Researcher: The target is a NadR/Ttd14 AAA domain-containing protein from Sordariomyceta, possibly just one domain of it: MDGPPPNIYIIGAQCTGKTTLVNHLRAHFANRNPVPDGGPPALISEVARTVLKAHHFTARDVRIPSRSLVLQRFILQAQAAAERDALESGGPRKRWFISDRSGADPIAYSMRYVGHEAARALAKTEEWVELKERMRQSVVVICEAGKGVAGWLKDDGVRLMPVDLEEWAGFHRTFCEFLDGEGVRYEVLTADISAHEERVDFVLKRWEECWRKRSRS

The starting design is a 64-residue minibinder: MLTIEELVEDLEEEEKEFAKGMIKNFGLDINDPEVRPFLFSIFLSIGLLNDPEVFKRMKKKLFG

Here is the predicted structure of the unmutated complex.
């Protein structure tokens, strides 16, 4: 069989249940019979934290054209490397992956909180051009914040975590505007789809449809 | 003048040490108005602001 299934990106604002959804998707594929061609997916997560924690950066590393954007670009570089490594990890066949977050996430945060100029600068990088093209060939799911998701925002299960839904809605719109402008297709997992099983089924349906389409081309 | 300790005081201990280390390692001036928006976007990118109350307080510290 030629080609693994399409990759999956789970993206969106913090506290929208992304990590829980990713964990449930991984559990689904660990128990799936038959196993997808290309095997179970690799997981890509914690990329930004890992790169910024592990690296000893020199003055040379922080003198890239703008000190303000150097860290965001390091995150893009690390995401691109993690995606390449995941695809190469399967020996004679390319693997596939589920990514918690994407290269779009740091750019969308920059667009929202720094400005459109910063986002445009990041969008011109070689790293983003590579990441964008891979996302165009993948299933991209944006988790929307909303009233139905509010209960998932509890930290450690015992605290109420108030959510400024207007702030989250603003970020969601910014994320969609960025992806639309970059020609990256995506699916919105709306906040009213709150049951874990329904959220998993939403993603799997789109993944299976994408895979069938790729197999016919 | 905002100190690094004041900036990170609402984070969990492991996250405090990460944030302080990152700020020092990259030589970020947290009182430079051009740095603050980028720092906020980085904190979001690395998942330090997942608690909505931490998000709100950090936003106030960095943006006023």
């Amino acid at each position: 069989m030629d080609g693994p299934p399409p990759n999956i990106y789970i993206i969106g604002a913090q506290c929208t249940g992304k990590t829980t959804l990713v964990n449930h998707l991984r559990a689904h594929f660990a128990n799936r019979n038959p196993v997808p061609d290309g095997g179970p997916p690799a997981l890509i997560s914690e990329v930004a934290r890992t790169v910024l924690k592990a690296h000893h950066f020199t003055a040379r590393d922080v003198r890239i054209p703008s000190r303000s954007l150097v860290l965001q670009r390091f995150i893009l570089q690390a995401q691109a490397a993690a995606e390449r490594d995941a695809l190469e990890s399967g020996g004679p066949r390319k693997r596939w992956f589920i990514s918690d977050r994407s290269g779009a996430d740091p750019i969308a945060y920059s667009m929202r909180y720094v400005g459109h100029e910063a986002a445009r600068a990041l969008a011109k990088t070689e790293e983003w051009v590579e990441l964008k093209e891979r996302m165009r060939q993948s299933v991209v799911v944006i988790c929307e914040a909303g009233k139905g998701v509010a209960g998932w925002l509890k930290d450690d299960g015992v605290r109420l975590m108030p959510v400024d839904l207007e702030e989250w809605a603003g970020f969601h719109r910014t994320f969609c505007e960025f992806l639309d402008g970059e020609g990256v297709r995506y699916e919105v997992l709306t906040a009213d789809i709150s049951a874990h099983e329904e959220r998993v089924d939403f993603v799997l349906k789109r993944w299976e449809e994408c895979w069938r389409k790729r197999s016919r081309s | 003048m905002l100190t690094i300790e004041e900036l990170v005081e609402d984070l969990e201990e492991e996250e405090k040490e990460f944030a302080k280390g990152m700020i020092k390692n990259f030589g970020l001036d947290i009182n430079d108005p051009e740095v603050r928006p980028f720092l906020f976007s980085i904190f979001l990118s690395i998942g330090l602001l997942n608690d909505p109350e931490v998000f709100k307080r950090m936003k106030k510290k960095l943006f006023g």

How does it sit?

Modeller: All structures and outcomes here are model predictions, plausible but untested by experiment. On binder helix 2, E15 forms a salt bridge with target R49, while F18 and F26 lie against target L52. On helix 3, F38 and I42 cover target S68, L69, L71 and Q72, and F40, S41 and L44 meet target Y109 and Y113. Helix 4 reaches target C15, E167 and W168.

Researcher: What does F18→E + N25→K + I42→A do to the binder?

Modeller: It is predicted to be harmful. Binder E18 forms a salt bridge with target R49 but gives up the ring's packing on L52 and K53. Binder K25 hydrogen-bonds to the backbone of target L52 and A54, while the smaller A42 loses target Q72. The lost packing may outweigh the new polar contacts, and the starting design stays.

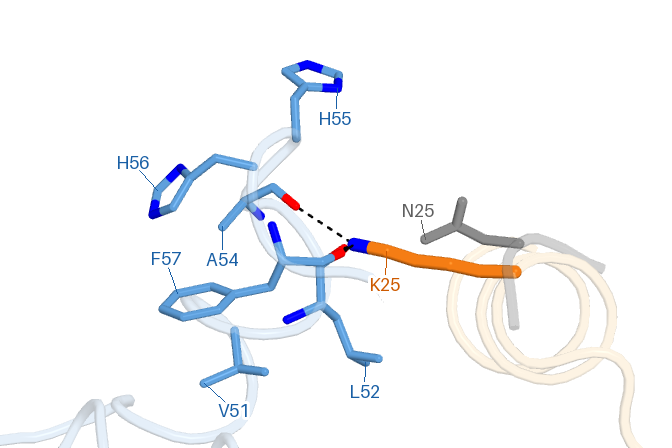
Binder N25→K beside target L52, A54 and F57, with the old side chain gray, the new one orange and target residues blue. Here and below, any dashes link polar atoms that lie close in one sampled model; only those that persist from model to model count as bonds in the text.

Researcher: And E34→K + P37→F + I42→L?

Modeller: That is predicted to be very harmful, leaving no reliable placement for the binder. Its P37 had rested on target V114, and its I42 on target L71 and Q72. Reshaping those side chains may spoil the fit of helix 3, but there are no new contacts to check that against.

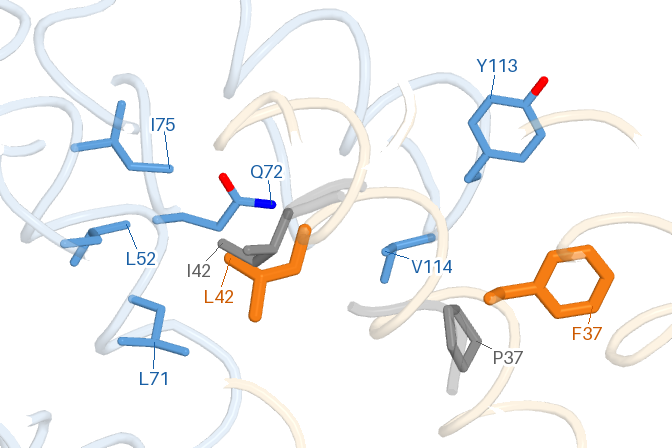
Binder I42→L and P37→F near target L71, Q72 and V114.

Researcher: What about E15→D + E34→A + F38→R?

Modeller: This round is also predicted to be very harmful, with the binding mode left uncertain. Binder F38 had lain against target S68, L69 and V114, a largely nonpolar patch that may not suit arginine's charge. The three changes cannot be separated, though.

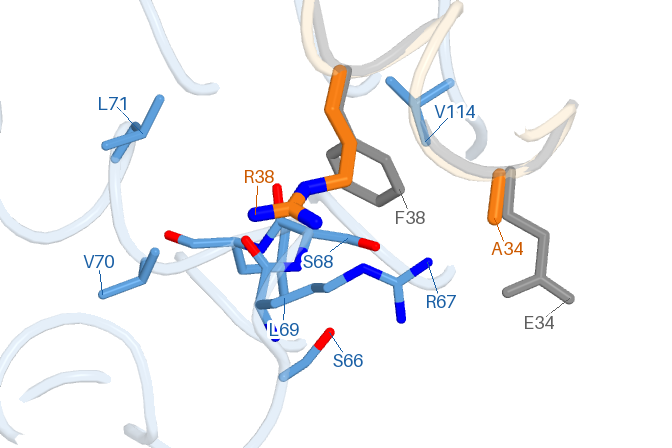
Binder F38→R and E34→A, laid onto the earlier design's pose, near target S68, L69 and V114.

Researcher: How does F18→H + L44→A + S45→N fare?

Modeller: It is predicted to be harmful. Of the phenylalanine's three target partners, binder H18 keeps only K53. Binder A44 holds target Y109 but loses Y113, and the backbone hydrogen bond to target R101 passes from binder position 44 to 45. Binder G47 also loses its bond to target R49, so these losses may add up.

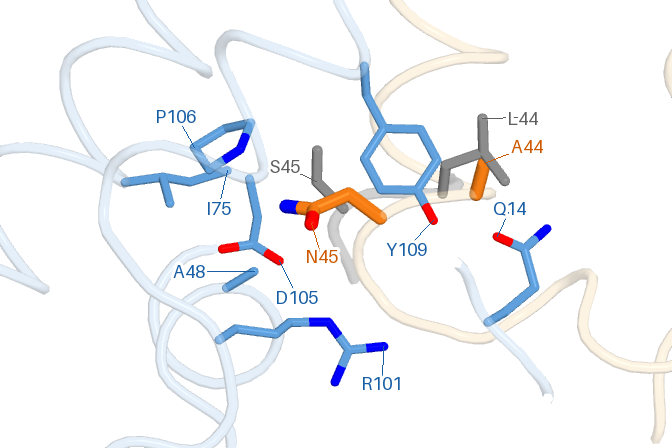
Binder S45→N and L44→A near target R101, P106 and Y109.

Researcher: Suppose the changes are E15→S + F18→G + E34→T.

Modeller: They are predicted to be harmless, but bring no gain, so the starting design remains. The binder loses its salt bridge from position 15 to target R49 and nearly all contact at 18. It shifts, bringing its M22 onto target L71 and its I42 onto target I75, which may compensate.

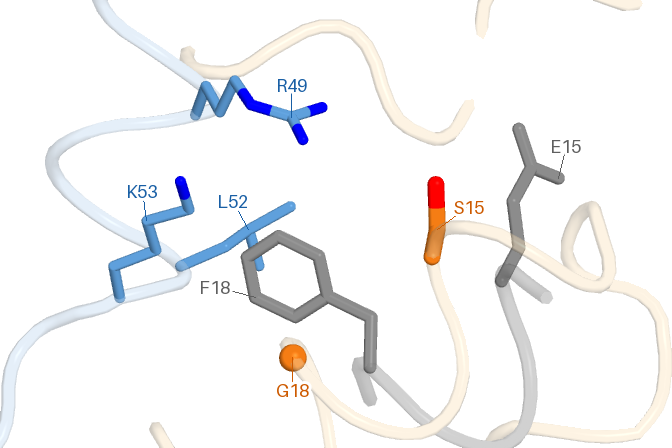
Binder F18→G and E15→S beside target R49, L52 and K53.

Researcher: What comes of F38→W + L44→A + N50→D?

Modeller: This set is predicted to be helpful and becomes the best design so far. The larger ring of binder W38 keeps the old contacts and adds target Q72, A118 and L122. Binder N50 only grazed the target, whereas the negatively charged D50 pairs with target R101 and packs on Q14. Either gain could offset binder A44 losing target Y113 and R101.

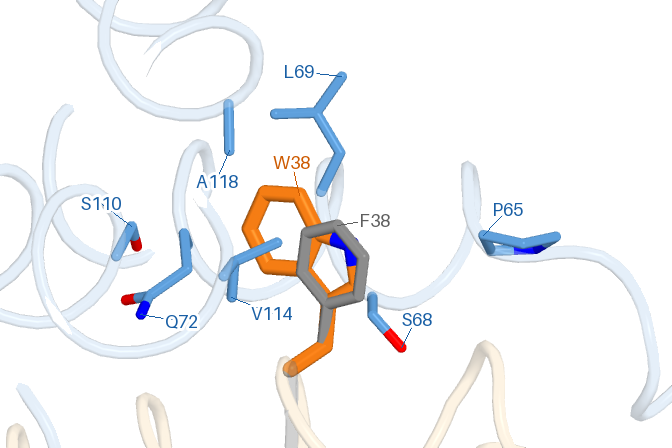
Binder F38→W among target S68, L69, Q72, V114 and A118.

Researcher: On that design, what about E15→D + F18→E + G21→A?

Modeller: These are predicted to be helpful, and all three carry forward. Binder D15 preserves the salt bridge to target R49. Binder E18 packs on target K53 alone, but places negative charge beside a positive patch. Binder A21 makes no lasting contact, though alanine may steady helix 2 better than glycine. Binder M22 also gains target L71.

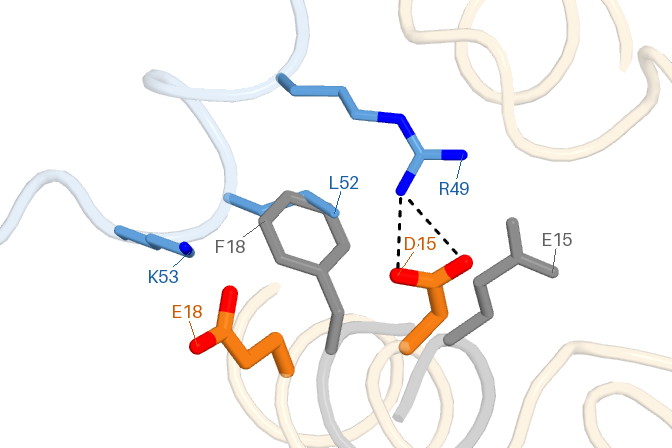
Binder F18→E and E15→D beside target R49, L52 and K53.

Researcher: And F26→H + L28→Y + E53→K?

Modeller: That combination is predicted to be very harmful. Binder H26 keeps target L71 and gains F57 and a backbone hydrogen bond to R67, but loses F74. Binder Y28 adds packing on target R67 and L71, while binder position 53 stays out of contact. Histidine may be too polar for this greasy site, and binder A44 and S45 also lose their bonds to target R101.

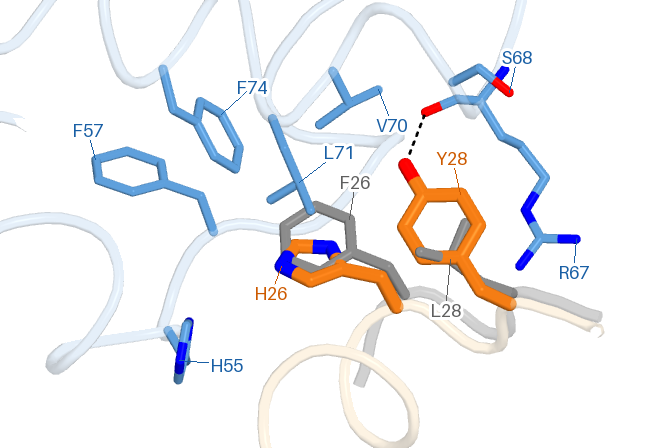
Binder F26→H and L28→Y near target F57, R67, L71 and F74.

Researcher: What happens with I46→F + L49→A + F63→L?

Modeller: The round is predicted to be harmless, with no advantage, so it isn't kept. Binder F46 reaches further, to target V51, L71 and I75, but loses the backbone bond to R49. Binder A49 retains its backbone bond to target Q14, and binder L63 meets target Y113. Binder W38 and I42 both slip off target Q72, perhaps cancelling the gains.

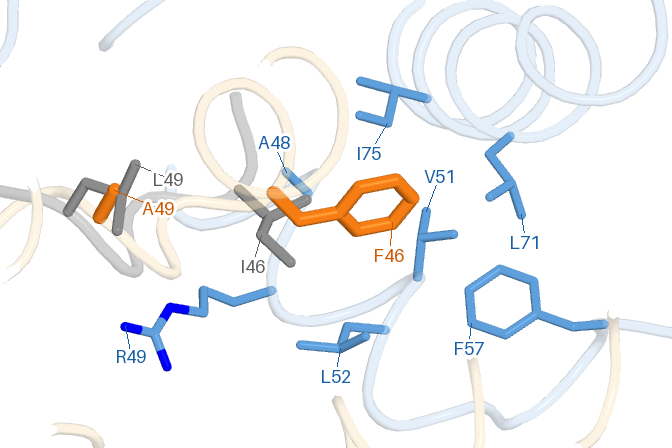
Binder I46→F and L49→A near target A48, V51, L52, L71 and I75.

Researcher: How about S41→P + D51→S + E53→F?

Modeller: It is predicted to be very harmful. Binder P41 touches target Y109, S110, Y113 and V114, but cannot make serine's hydrogen bond to target Q72, and proline may distort helix 3. Binder P37 also loses target V114. Binder positions 51 and 53 make no lasting contact before or after.

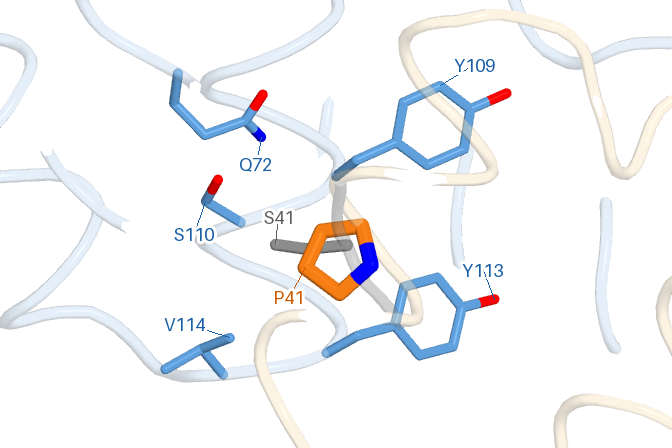
Binder S41→P near target Q72, Y109, S110, Y113 and V114.

Researcher: What does N25→K + W38→A + I42→A give?

Modeller: It is predicted to be helpful, making this the best design so far. Binder K25 reaches the backbone of target L52 and lies along F57, where asparagine had no steady contact. Binder A38 sheds most of tryptophan's packing, keeping target S68 and bonding through its backbone to Q72. Binder A42 retains only target L71. Smaller side chains may let the binder settle differently, since its F26 gains target V70 and its L28 gains L71. Two of these changes appeared in the harmful first round, so their surroundings seem to matter.

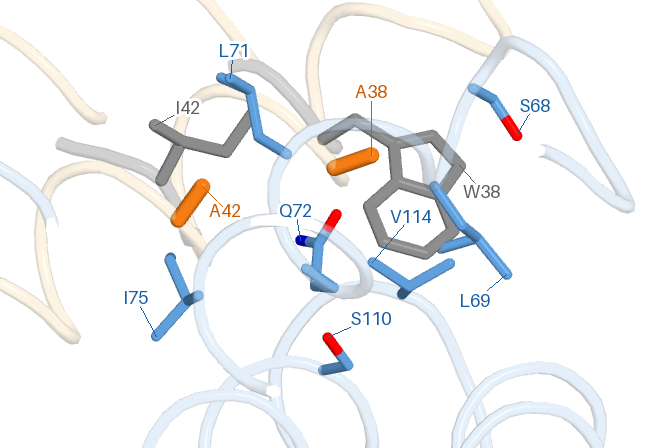
Binder W38→A and I42→A near target S68, L69, L71 and Q72.

Researcher: From there, what about F26→Y + P37→F + L49→V?

Modeller: This is predicted to be harmful. Binder F26 had nestled among target F57, A59, V62, V70, L71 and F74. Tyrosine hydrogen-bonds to the backbone of target F57 but packs only on F74, suggesting that its hydroxyl pulls the ring out of place. Binder F37 still meets target V114, while binder V49 loses the bond to target Q14.

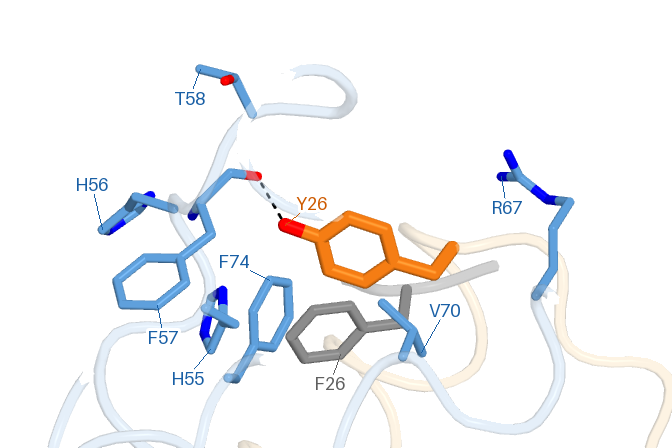
Binder F26→Y beside target F57, V70 and F74.

Researcher: And K25→R + L48→A + L49→Y?

Modeller: Together they are predicted to be very harmful. Binder R25 bonds to the backbone of target A54, H55 and F57 instead of L52. Binder A48 loses a faint contact, and binder Y49 only brushes target Q14. The binder's E18 also loses its salt bridge to target R49, and its F26 loses target L71, so the new bonds may cost the fit of helix 2.

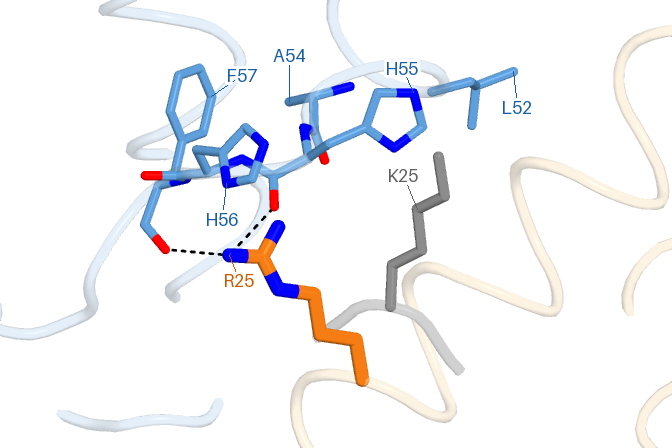
Binder K25→R beside target L52, A54, H55 and F57.

Researcher: How does S41→Q + S45→N + P52→E turn out?

Modeller: It is predicted to be very harmful, and no dependable pose emerges. Both binder serines had sat against target Y109, with S45 also touching D105 and P106, so larger side chains may not fit. Glutamate also puts a charge where binder P52 had packed on target C15 and W168.

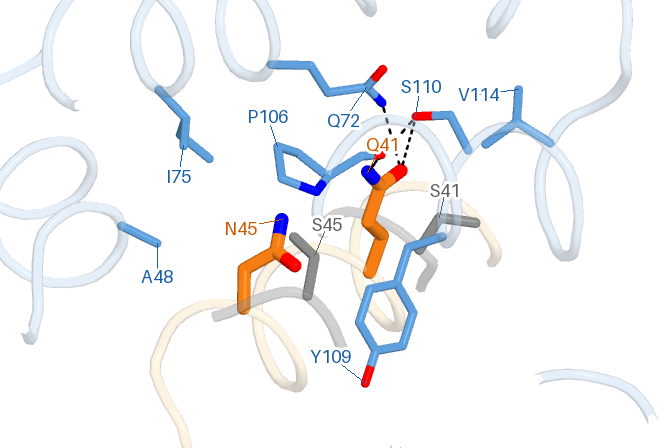
Binder S41→Q and S45→N near target Q72, P106 and Y109.

Researcher: What about P37→A + A38→G + I46→A?

Modeller: That is predicted to be harmful. Binder A37 keeps target V114, and binder G38 keeps the bond to target Q72 but loses S68. Binder A46 touches target A48 in place of R49 and I75. The trimming may loosen the whole interface, as binder E18, K25 and F26 each lose a contact too.

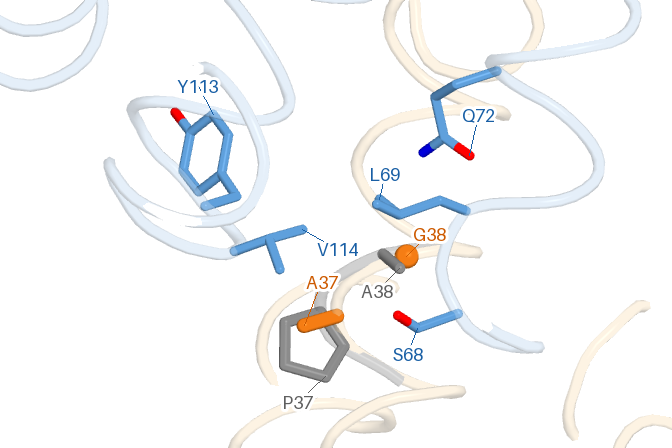
Binder A38→G and P37→A near target S68, Q72 and V114.

Researcher: And E18→K + L39→A + L49→Q?

Modeller: These are predicted to be very harmful, leaving the binder without a credible position. Its E18 had formed salt bridges with target R49 and K53, which would be expected to repel lysine. Binder L39 had only skimmed target L71, and binder L49 had bonded to target Q14, so those changes could contribute as well.

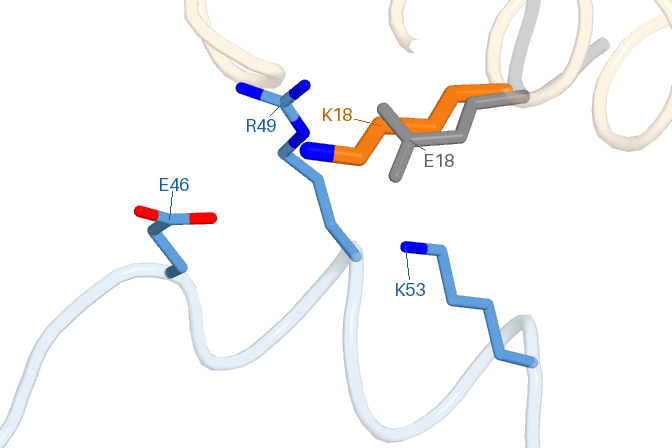
Binder E18→K, laid onto the earlier design's pose, near target E46, R49 and K53.

Researcher: Which design is best overall?

Modeller: The one carrying E15→D + F18→E + G21→A + N25→K + F38→A + I42→A + L44→A + N50→D. It is predicted to be far better than the start, with a confidently modelled interface: MLTIEELVEDLEEEDKEEAKAMIKKFGLDINDPEVRPALFSAFASIGLLDDPEVFKRMKKKLFG

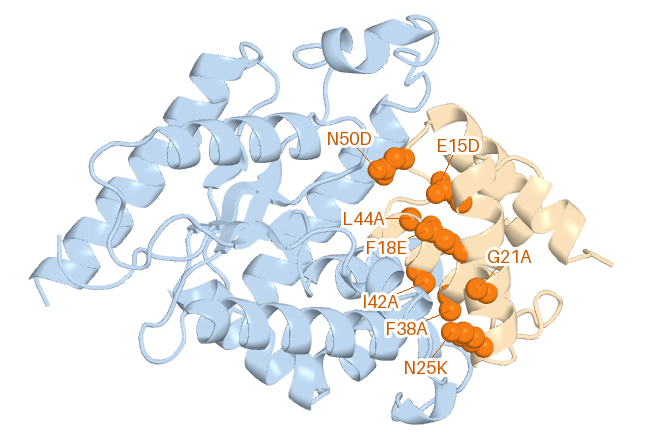
The whole final complex, with the target pale blue, the binder pale orange and side chains that differ from the start as orange spheres.

Researcher: So what does this target want from a binder?

Modeller: The changes came in groups, so individual preferences are inferences. The predictions favor acidic side chains at binder 15 and 18, facing target R49 and K53, and at binder 50, facing target R101. They favor phenylalanine at binder 26, in the nonpolar pocket around target F57, L71 and F74, with lysine at binder 25 reaching the target backbone.

Along binder helix 3, they favor P37 on target V114, small residues at 38, 42 and 44, serines at 41 and 45 against target Y109, and a sizeable nonpolar side chain at 46. Binder L49 holds target Q14 through its backbone, and binder P52 and F55 cover target W168.

The predictions weigh against positive charge at binder 18 or 38, more polar rings at 26, replacing P37, and proline or larger side chains in place of those serines. Extra contacts at one position are a poor guide when the rest of the interface loses its fit.